User: The target is a thiol-disulfide isomerase/thioredoxin from Paucimonas lemoignei: MPPRSSRSRFTMLAMILAVTAALSQPLLAKEVSLQRWPSDATAPPLQLTDMDGKEWKLHALRGKVVVLNFWASWCGPCIDELPVFNELAANESYKGKLIILGVNFKESAGVIQRFSGEHQFHYPILMDKSGEYFKKWTNGVLPTTVVIDQQGRPRWRIMGELDRANSGLKPAIDRLLAEPPTSTSRRGAPEAK
The starting nanobody, numbered sequentially along its chain: QVQLQESGGGLVQAGGSLRLSCAAAGRTSSLKTVGWFRQAPGKEREFVGTMDLGGGSTYYADSVKGRFIISRDNAKNTVYLQMNSLKPEDTAVYYCAASSRIGVFASEYKYWGQGTQVTVSS

Predicted complex (target, then binder):
Amino acid sequence: MPPRSSRSRFTMLAMILAVTAALSQPLLAKEVSLQRWPSDATAPPLQLTDMDGKEWKLHALRGKVVVLNFWASWCGPCIDELPVFNELAANESYKGKLIILGVNFKESAGVIQRFSGEHQFHYPILMDKSGEYFKKWTNGVLPTTVVIDQQGRPRWRIMGELDRANSGLKPAIDRLLAEPPTSTSRRGAPEAK
Amino acid sequence: QVQLQESGGGLVQAGGSLRLSCAAAGRTSSLKTVGWFRQAPGKEREFVGTMDLGGGSTYYADSVKGRFIISRDNAKNTVYLQMNSLKPEDTAVYYCAASSRIGVFASEYKYWGQGTQVTVSS
Repeated sequence: MPPRSSRSRFTMLAMILAVTAALSQPLLAKEVSLQRWPSDATAPPLQLTDMDGKEWKLHALRGKVVVLNFWASWCGPCIDELPVFNELAANESYKGKLIILGVNFKESAGVIQRFSGEHQFHYPILMDKSGEYFKKWTNGVLPTTVVIDQQGRPRWRIMGELDRANSGLKPAIDRLLAEPPTSTSRRGAPEAK
Repeated sequence: QVQLQESGGGLVQAGGSLRLSCAAAGRTSSLKTVGWFRQAPGKEREFVGTMDLGGGSTYYADSVKGRFIISRDNAKNTVYLQMNSLKPEDTAVYYCAASSRIGVFASEYKYWGQGTQVTVSS
């Protein structure tokens, strides 16, 4: 019976298992509450007027990362996360690159104005008076946060209250800002398999 | 893991008042909202109002705003729907529902009671 070297088989298996174990660690599993937007869904439309009468259209915001925050004044968790969005809106490293938009669910301008006198917003508030955009962009959950890339495509969604200590929101924004503002691929070209 | 039970339904004349109760049992500490819904015969379930259990803020459907009031008694683990100035079109089975998230669509509510009938006679 010829002797078989078991040391070289164990050595190779151990090296393969060690490499496989290192490569099997989830790279994105640490991000809390952040969900990918459905990959084959087209962006819903967004065209709403803010509290100052300015109209906002999503397609006009290409070249910037856009964060939509769906909220209402009666929604306690929505209010609790306001400082996160105010901090992002005030971050000088994002100036000219990031837009934060608060989309208000079905409240009047008077309600929003009264609420804004008690709670500071450092970003525009859009009025979704009918709730049409809430219906299209969310699953009926407040708060909902959507992160939209520089090409106007929604990439990430957080449904429900942010984990303020580890939402994954800032890393997601930074990754999308690191992508080219316009794809170097031809428009409409299918991805290679 | 959460059980809800409505009570307090009945027959009332138009213009009258009625108070519904929604008693919660089980693991209620994870709940963020209690909502009230109603369903008239042959119609889809309709949102009535909701309460954020954190701060007690409320939101109502336009059809009941100013007439219906949601309140709670934390000691009894109970949410109430006070219905004032009742109209015949308020006739429905009323449901309380609860969720671990703030929701205004019925699909976002995980826990439901069995319903209580409210009939408003003209």

Expert: All structures and effects here come from computed predictions and may not reflect real binding.

User: Determine whether predicted binding rises after I102H and V104A.

Expert: No, it falls. In the parent's CDR3, I102 rests against target W74, C75, P77 and L142, and V104 against target W74, F105 and F134. The variant has no reliable pose. Polar histidine and small alanine may both suit this hydrophobic patch poorly.

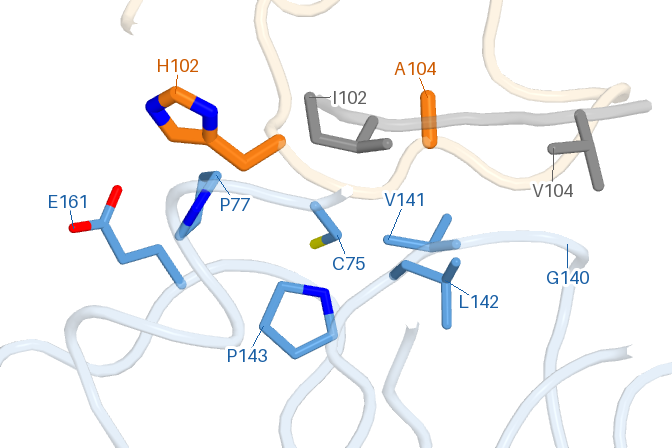
I102H and V104A near target C75, P77 and L142, with old side chains gray, new ones orange and target residues blue. Dashes in these pictures mark polar contacts in a single prediction; the text counts only contacts that most of the models share.

User: Does R101S make the binder stickier in the model?

Expert: No, less sticky. R101 in CDR3 lies against target V141, and with serine the binder's placement becomes uncertain. Serine probably lacks the reach to cover that valine.

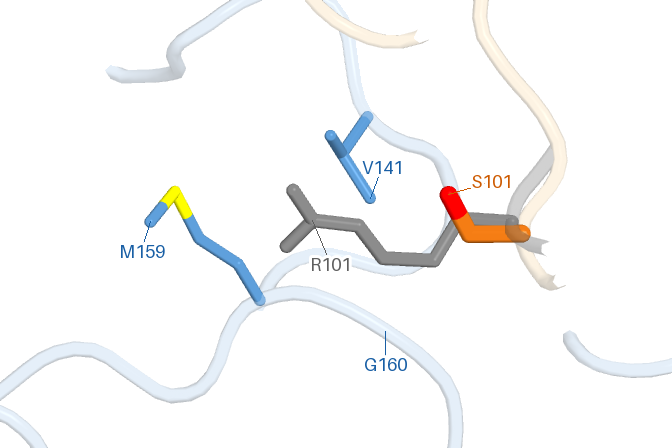
R101S beside target V141, M159 and G160.

User: Up, down, or flat: expected binding after G103E and E108A?

Expert: Down. In CDR3, G103 grazes target G140, while E108 lies along the target loop from N139 to V141. No convincing complex emerges. Glutamate could crowd the loop, or alanine could leave it uncovered.

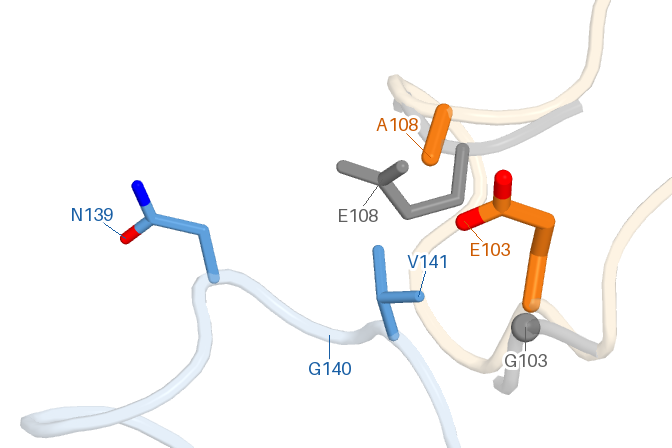
G103E and E108A beside target N139, G140 and V141.

User: Do R101G and I102L render the binder less effective in the prediction?

Expert: Yes, less effective, with no dependable pose. Glycine removes the side chain that meets target V141 and may loosen CDR3, while leucine reshapes the one that meets target C75 and P77.

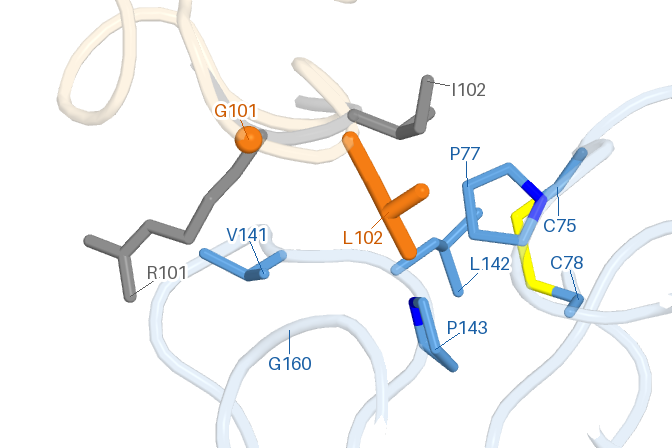
R101G and I102L near target C75, P77 and V141.

User: Is predicted binding diminished in the Y59N, R101Y variant?

Expert: Yes, diminished, and the docking is uncertain. Y59 in CDR2 leans on target W74 and F105, and asparagine has no ring to offer them. Tyrosine also replaces the flexible arginine beside target V141, so either mutation could be responsible.

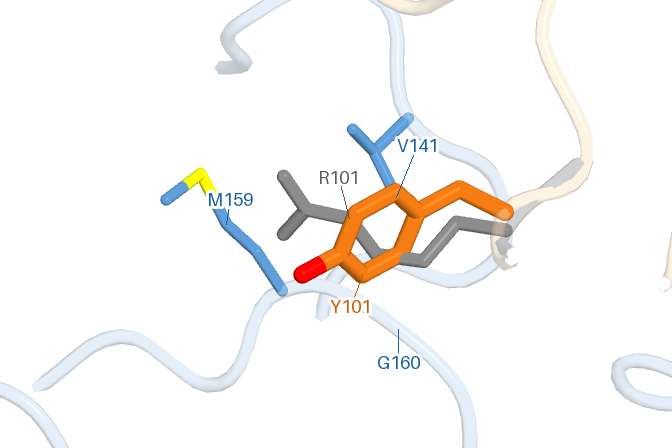
R101Y beside target V141, M159 and G160.

User: Determine whether modelled binding rises after Y59D alone.

Expert: No, it falls, and the binder has no settled position. Aspartate puts a small, charged group where tyrosine meets target W74 and F105, which suggests this spot prefers a broad aromatic surface.

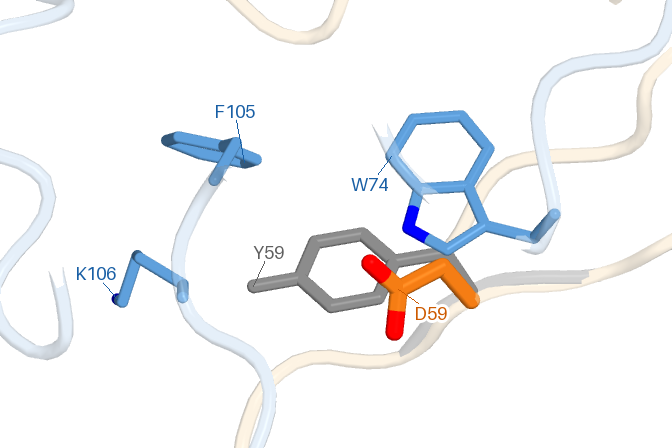
Y59D near target W74, F105 and K106.

User: Are D52S and E108Y expected to make the binder stickier?

Expert: No, less sticky. D52 in CDR2 hydrogen-bonds to the backbone of target G76, which serine may not reach. Tyrosine adds bulk against target N139 to V141. Without a trustworthy pose, both explanations remain tentative.

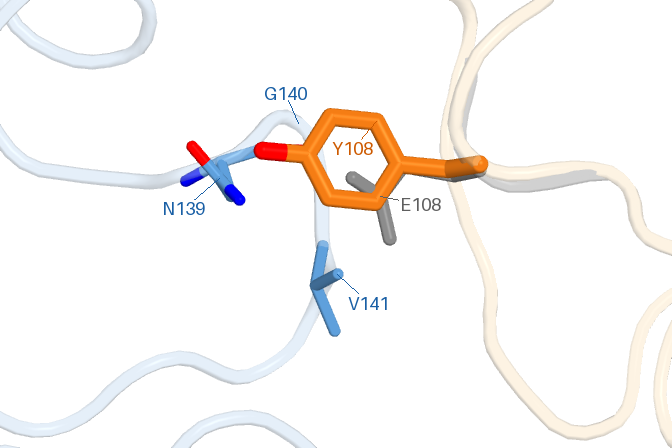
E108Y beside target N139, G140 and V141.

User: Up, down, or flat: predicted binding after S57Q and T58F?

Expert: Down. In the parent's CDR2, S57 sits against target W74 and T58 only brushes it. Both replacements are larger and might crowd the tryptophan, though the variant's pose is too uncertain to tell.

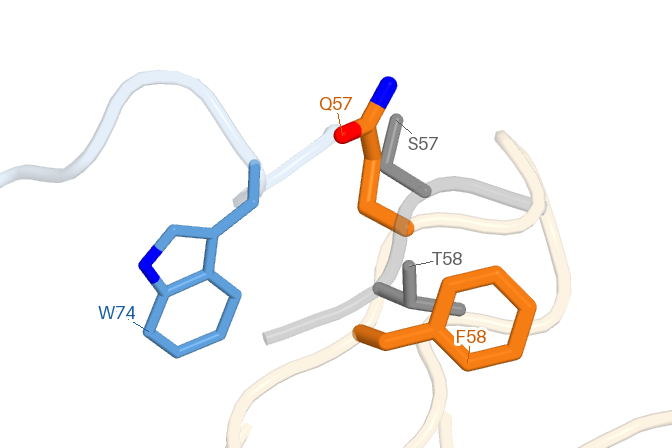
S57Q and T58F beside target W74.

User: Do S57R and F105S render the modelled binder less effective?

Expert: Yes, less effective, with no clear binding mode. Arginine brings length and charge next to target W74. Serine removes the binder's CDR3 ring that covers target F134, K135 and G140. Their effects cannot be separated.

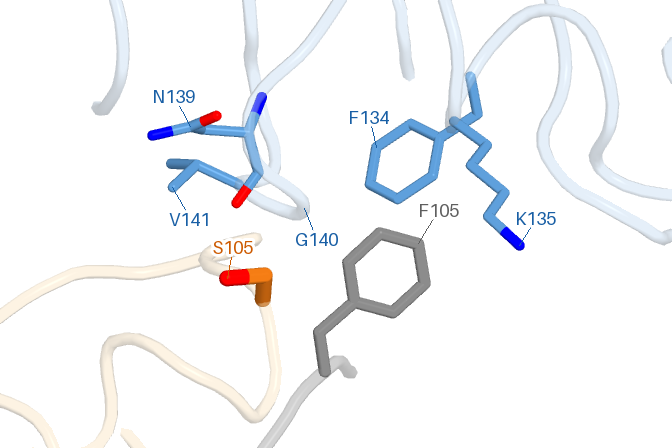
Binder F105S near target F134, K135 and G140.

User: Is expected binding diminished with I102L alone?

Expert: Yes, diminished, and the pose becomes unreliable. Besides its hydrophobic contacts, I102 forms a backbone-to-backbone hydrogen bond with target L142. Leucine is equally large but branches farther from the backbone, so shape probably matters here.

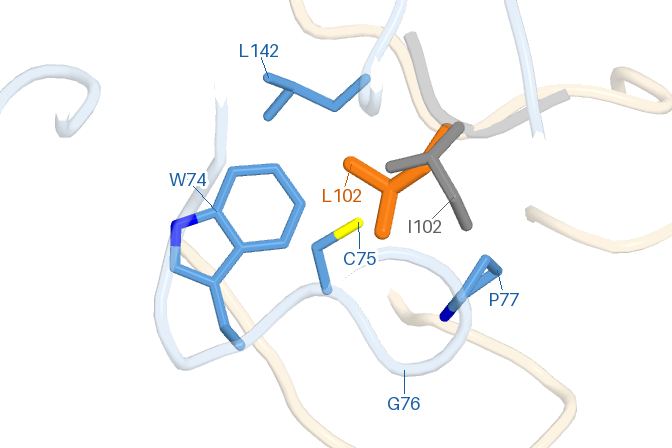
I102L among target W74, C75, P77 and L142.

User: Determine whether computed binding rises after D52F and G54I.

Expert: No, it falls, with no credible docking. Phenylalanine cannot make D52's hydrogen bond to target G76. G54 has no steady target contact, but isoleucine there could strain the CDR2 turn.

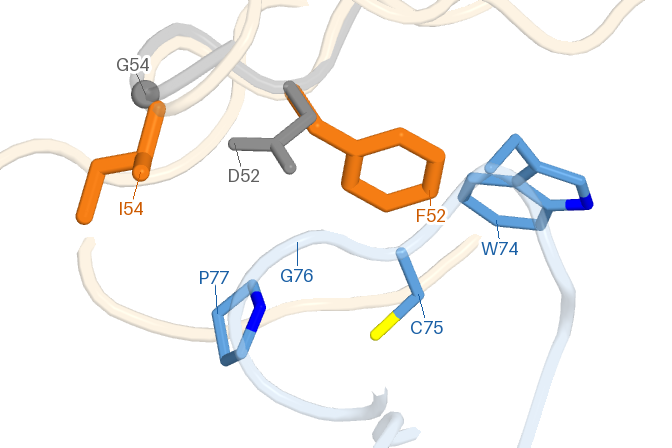
D52F and G54I near target W74, G76 and P77.

User: Are F105T and E108V predicted to make the binder stickier?

Expert: Yes, far stickier, and this design becomes the parent. Binder T105 gives up the ring's contacts with target F134 and K135, keeps G140 and hydrogen-bonds to the N139 backbone. V108 keeps target G140 and V141 but leaves N139. Binder framework residue D62 also gains a salt bridge with target K106. Compact, branched side chains seem to suit this loop, though neither mutation is tested alone.

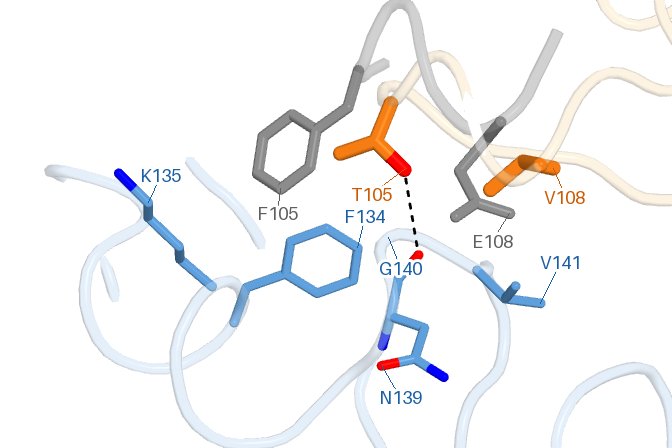
Binder F105T and E108V beside target F134, N139, G140 and V141.

User: Up, down, or flat: modelled binding after K32R and I102V?

Expert: Up, so both mutations carry forward. In this parent's CDR1, K32 only skims target E161, whereas R32 lies against P77 and forms a salt bridge with D80. V102 keeps isoleucine's contacts, adds target C75 and still branches near the backbone. Either may help, despite the loss of the D62 salt bridge and the V104 and T105 hydrogen bonds.

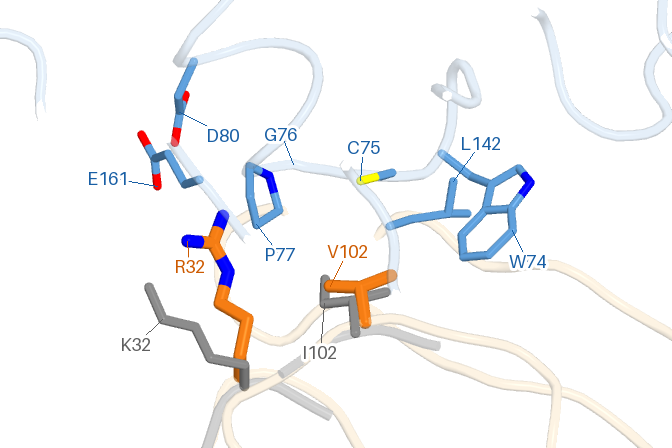
K32R and I102V near target C75, P77, D80 and E161.

User: Does T33S render the binder less effective in the prediction?

Expert: No, more effective, making this the new parent. Neither side chain at this CDR1 position steadily touches the target, so the effect is presumably indirect. The D62 salt bridge returns, as do the hydrogen bonds from V104 and T105 to target G140 and N139. R101 and V102 lose their packing against target V141 and L142, respectively.

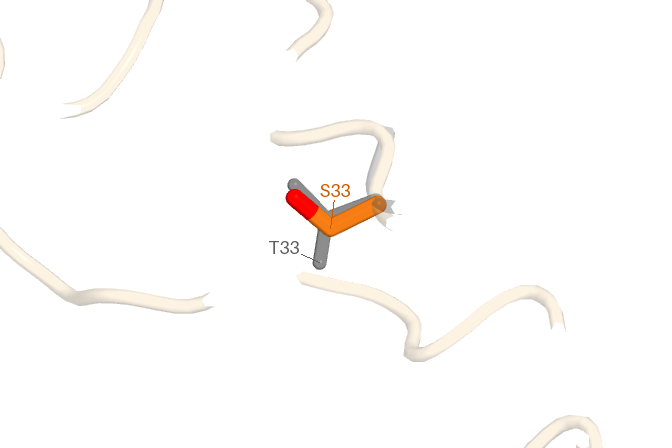
T33S, with no target residue close enough to draw.

User: Is predicted binding diminished in the T50F, V102L variant?

Expert: Yes, greatly diminished. F50 in CDR2 still meets target W74, but L102 and V104 lose it. The R32 salt bridge to target D80 and the D52 hydrogen bond to G76 disappear, although S57 gains one to the W74 backbone. The added bulk probably shifts the binder.

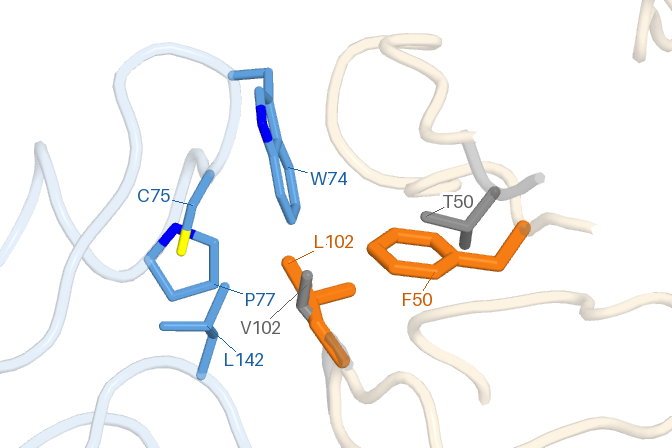
T50F and V102L near target W74, C75, P77 and L142.

User: Determine whether expected binding rises after Y59P.

Expert: No, it falls sharply. Proline keeps target W74 but loses target F105, and binder T50 and S57 also let go of W74. As with aspartate, the missing aromatic ring is a likely cause, and proline may also distort the strand.

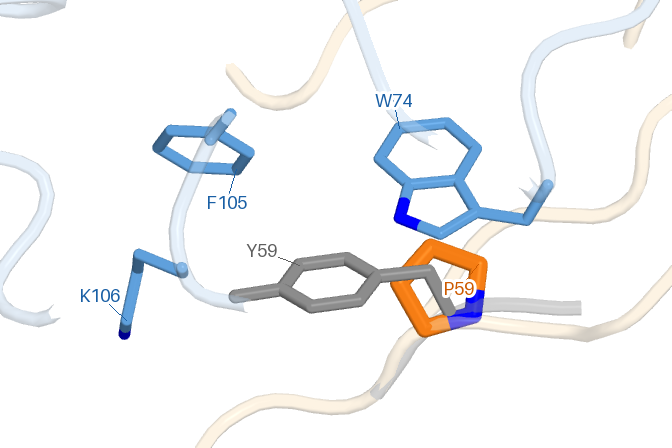
Y59P near target W74, F105 and K106.

User: Which design is best overall, and what does this target want?

Expert: The best carries K32R, T33S, I102V, F105T and E108V, and is predicted to bind far better than the start, with a confident interface: QVQLQESGGGLVQAGGSLRLSCAAAGRTSSLRSVGWFRQAPGKEREFVGTMDLGGGSTYYADSVKGRFIISRDNAKNTVYLQMNSLKPEDTAVYYCAASSRVGVTASVYKYWGQGTQVTVSS

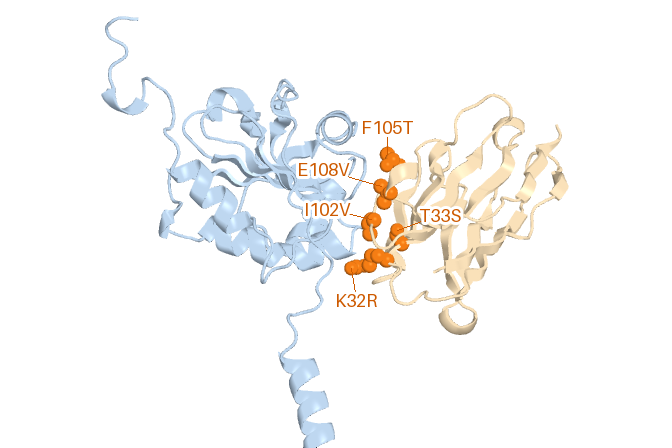
The final complex, with the target pale blue, the binder pale orange and side chains that differ from the start as orange spheres.

The predictions favor surrounding target W74 with binder T50, S57, Y59, V102 and V104, with Y59 and V104 also covering target F105. Position 59 appears to need its aromatic ring, and 102 a beta-branched hydrophobic side chain. Along the target's N139 to V141 loop, they favor compact T105 and V108 as a pair, with serine at 33 helping from outside the interface.

The favored polar contacts are salt bridges from R32 to target D80 and E161 and from D62 to target K106. Hydrogen bonds to the target's backbone complete the fit: D52 to G76, R101 to M159, V102 to L142, V104 to G140 and T105 to N139.

The predictions disfavor replacing Y59 or R101 and putting leucine at 102. Losing D52 or adding bulk at 50, 57 and 58 also looks unfavorable, though that evidence comes only from paired mutations.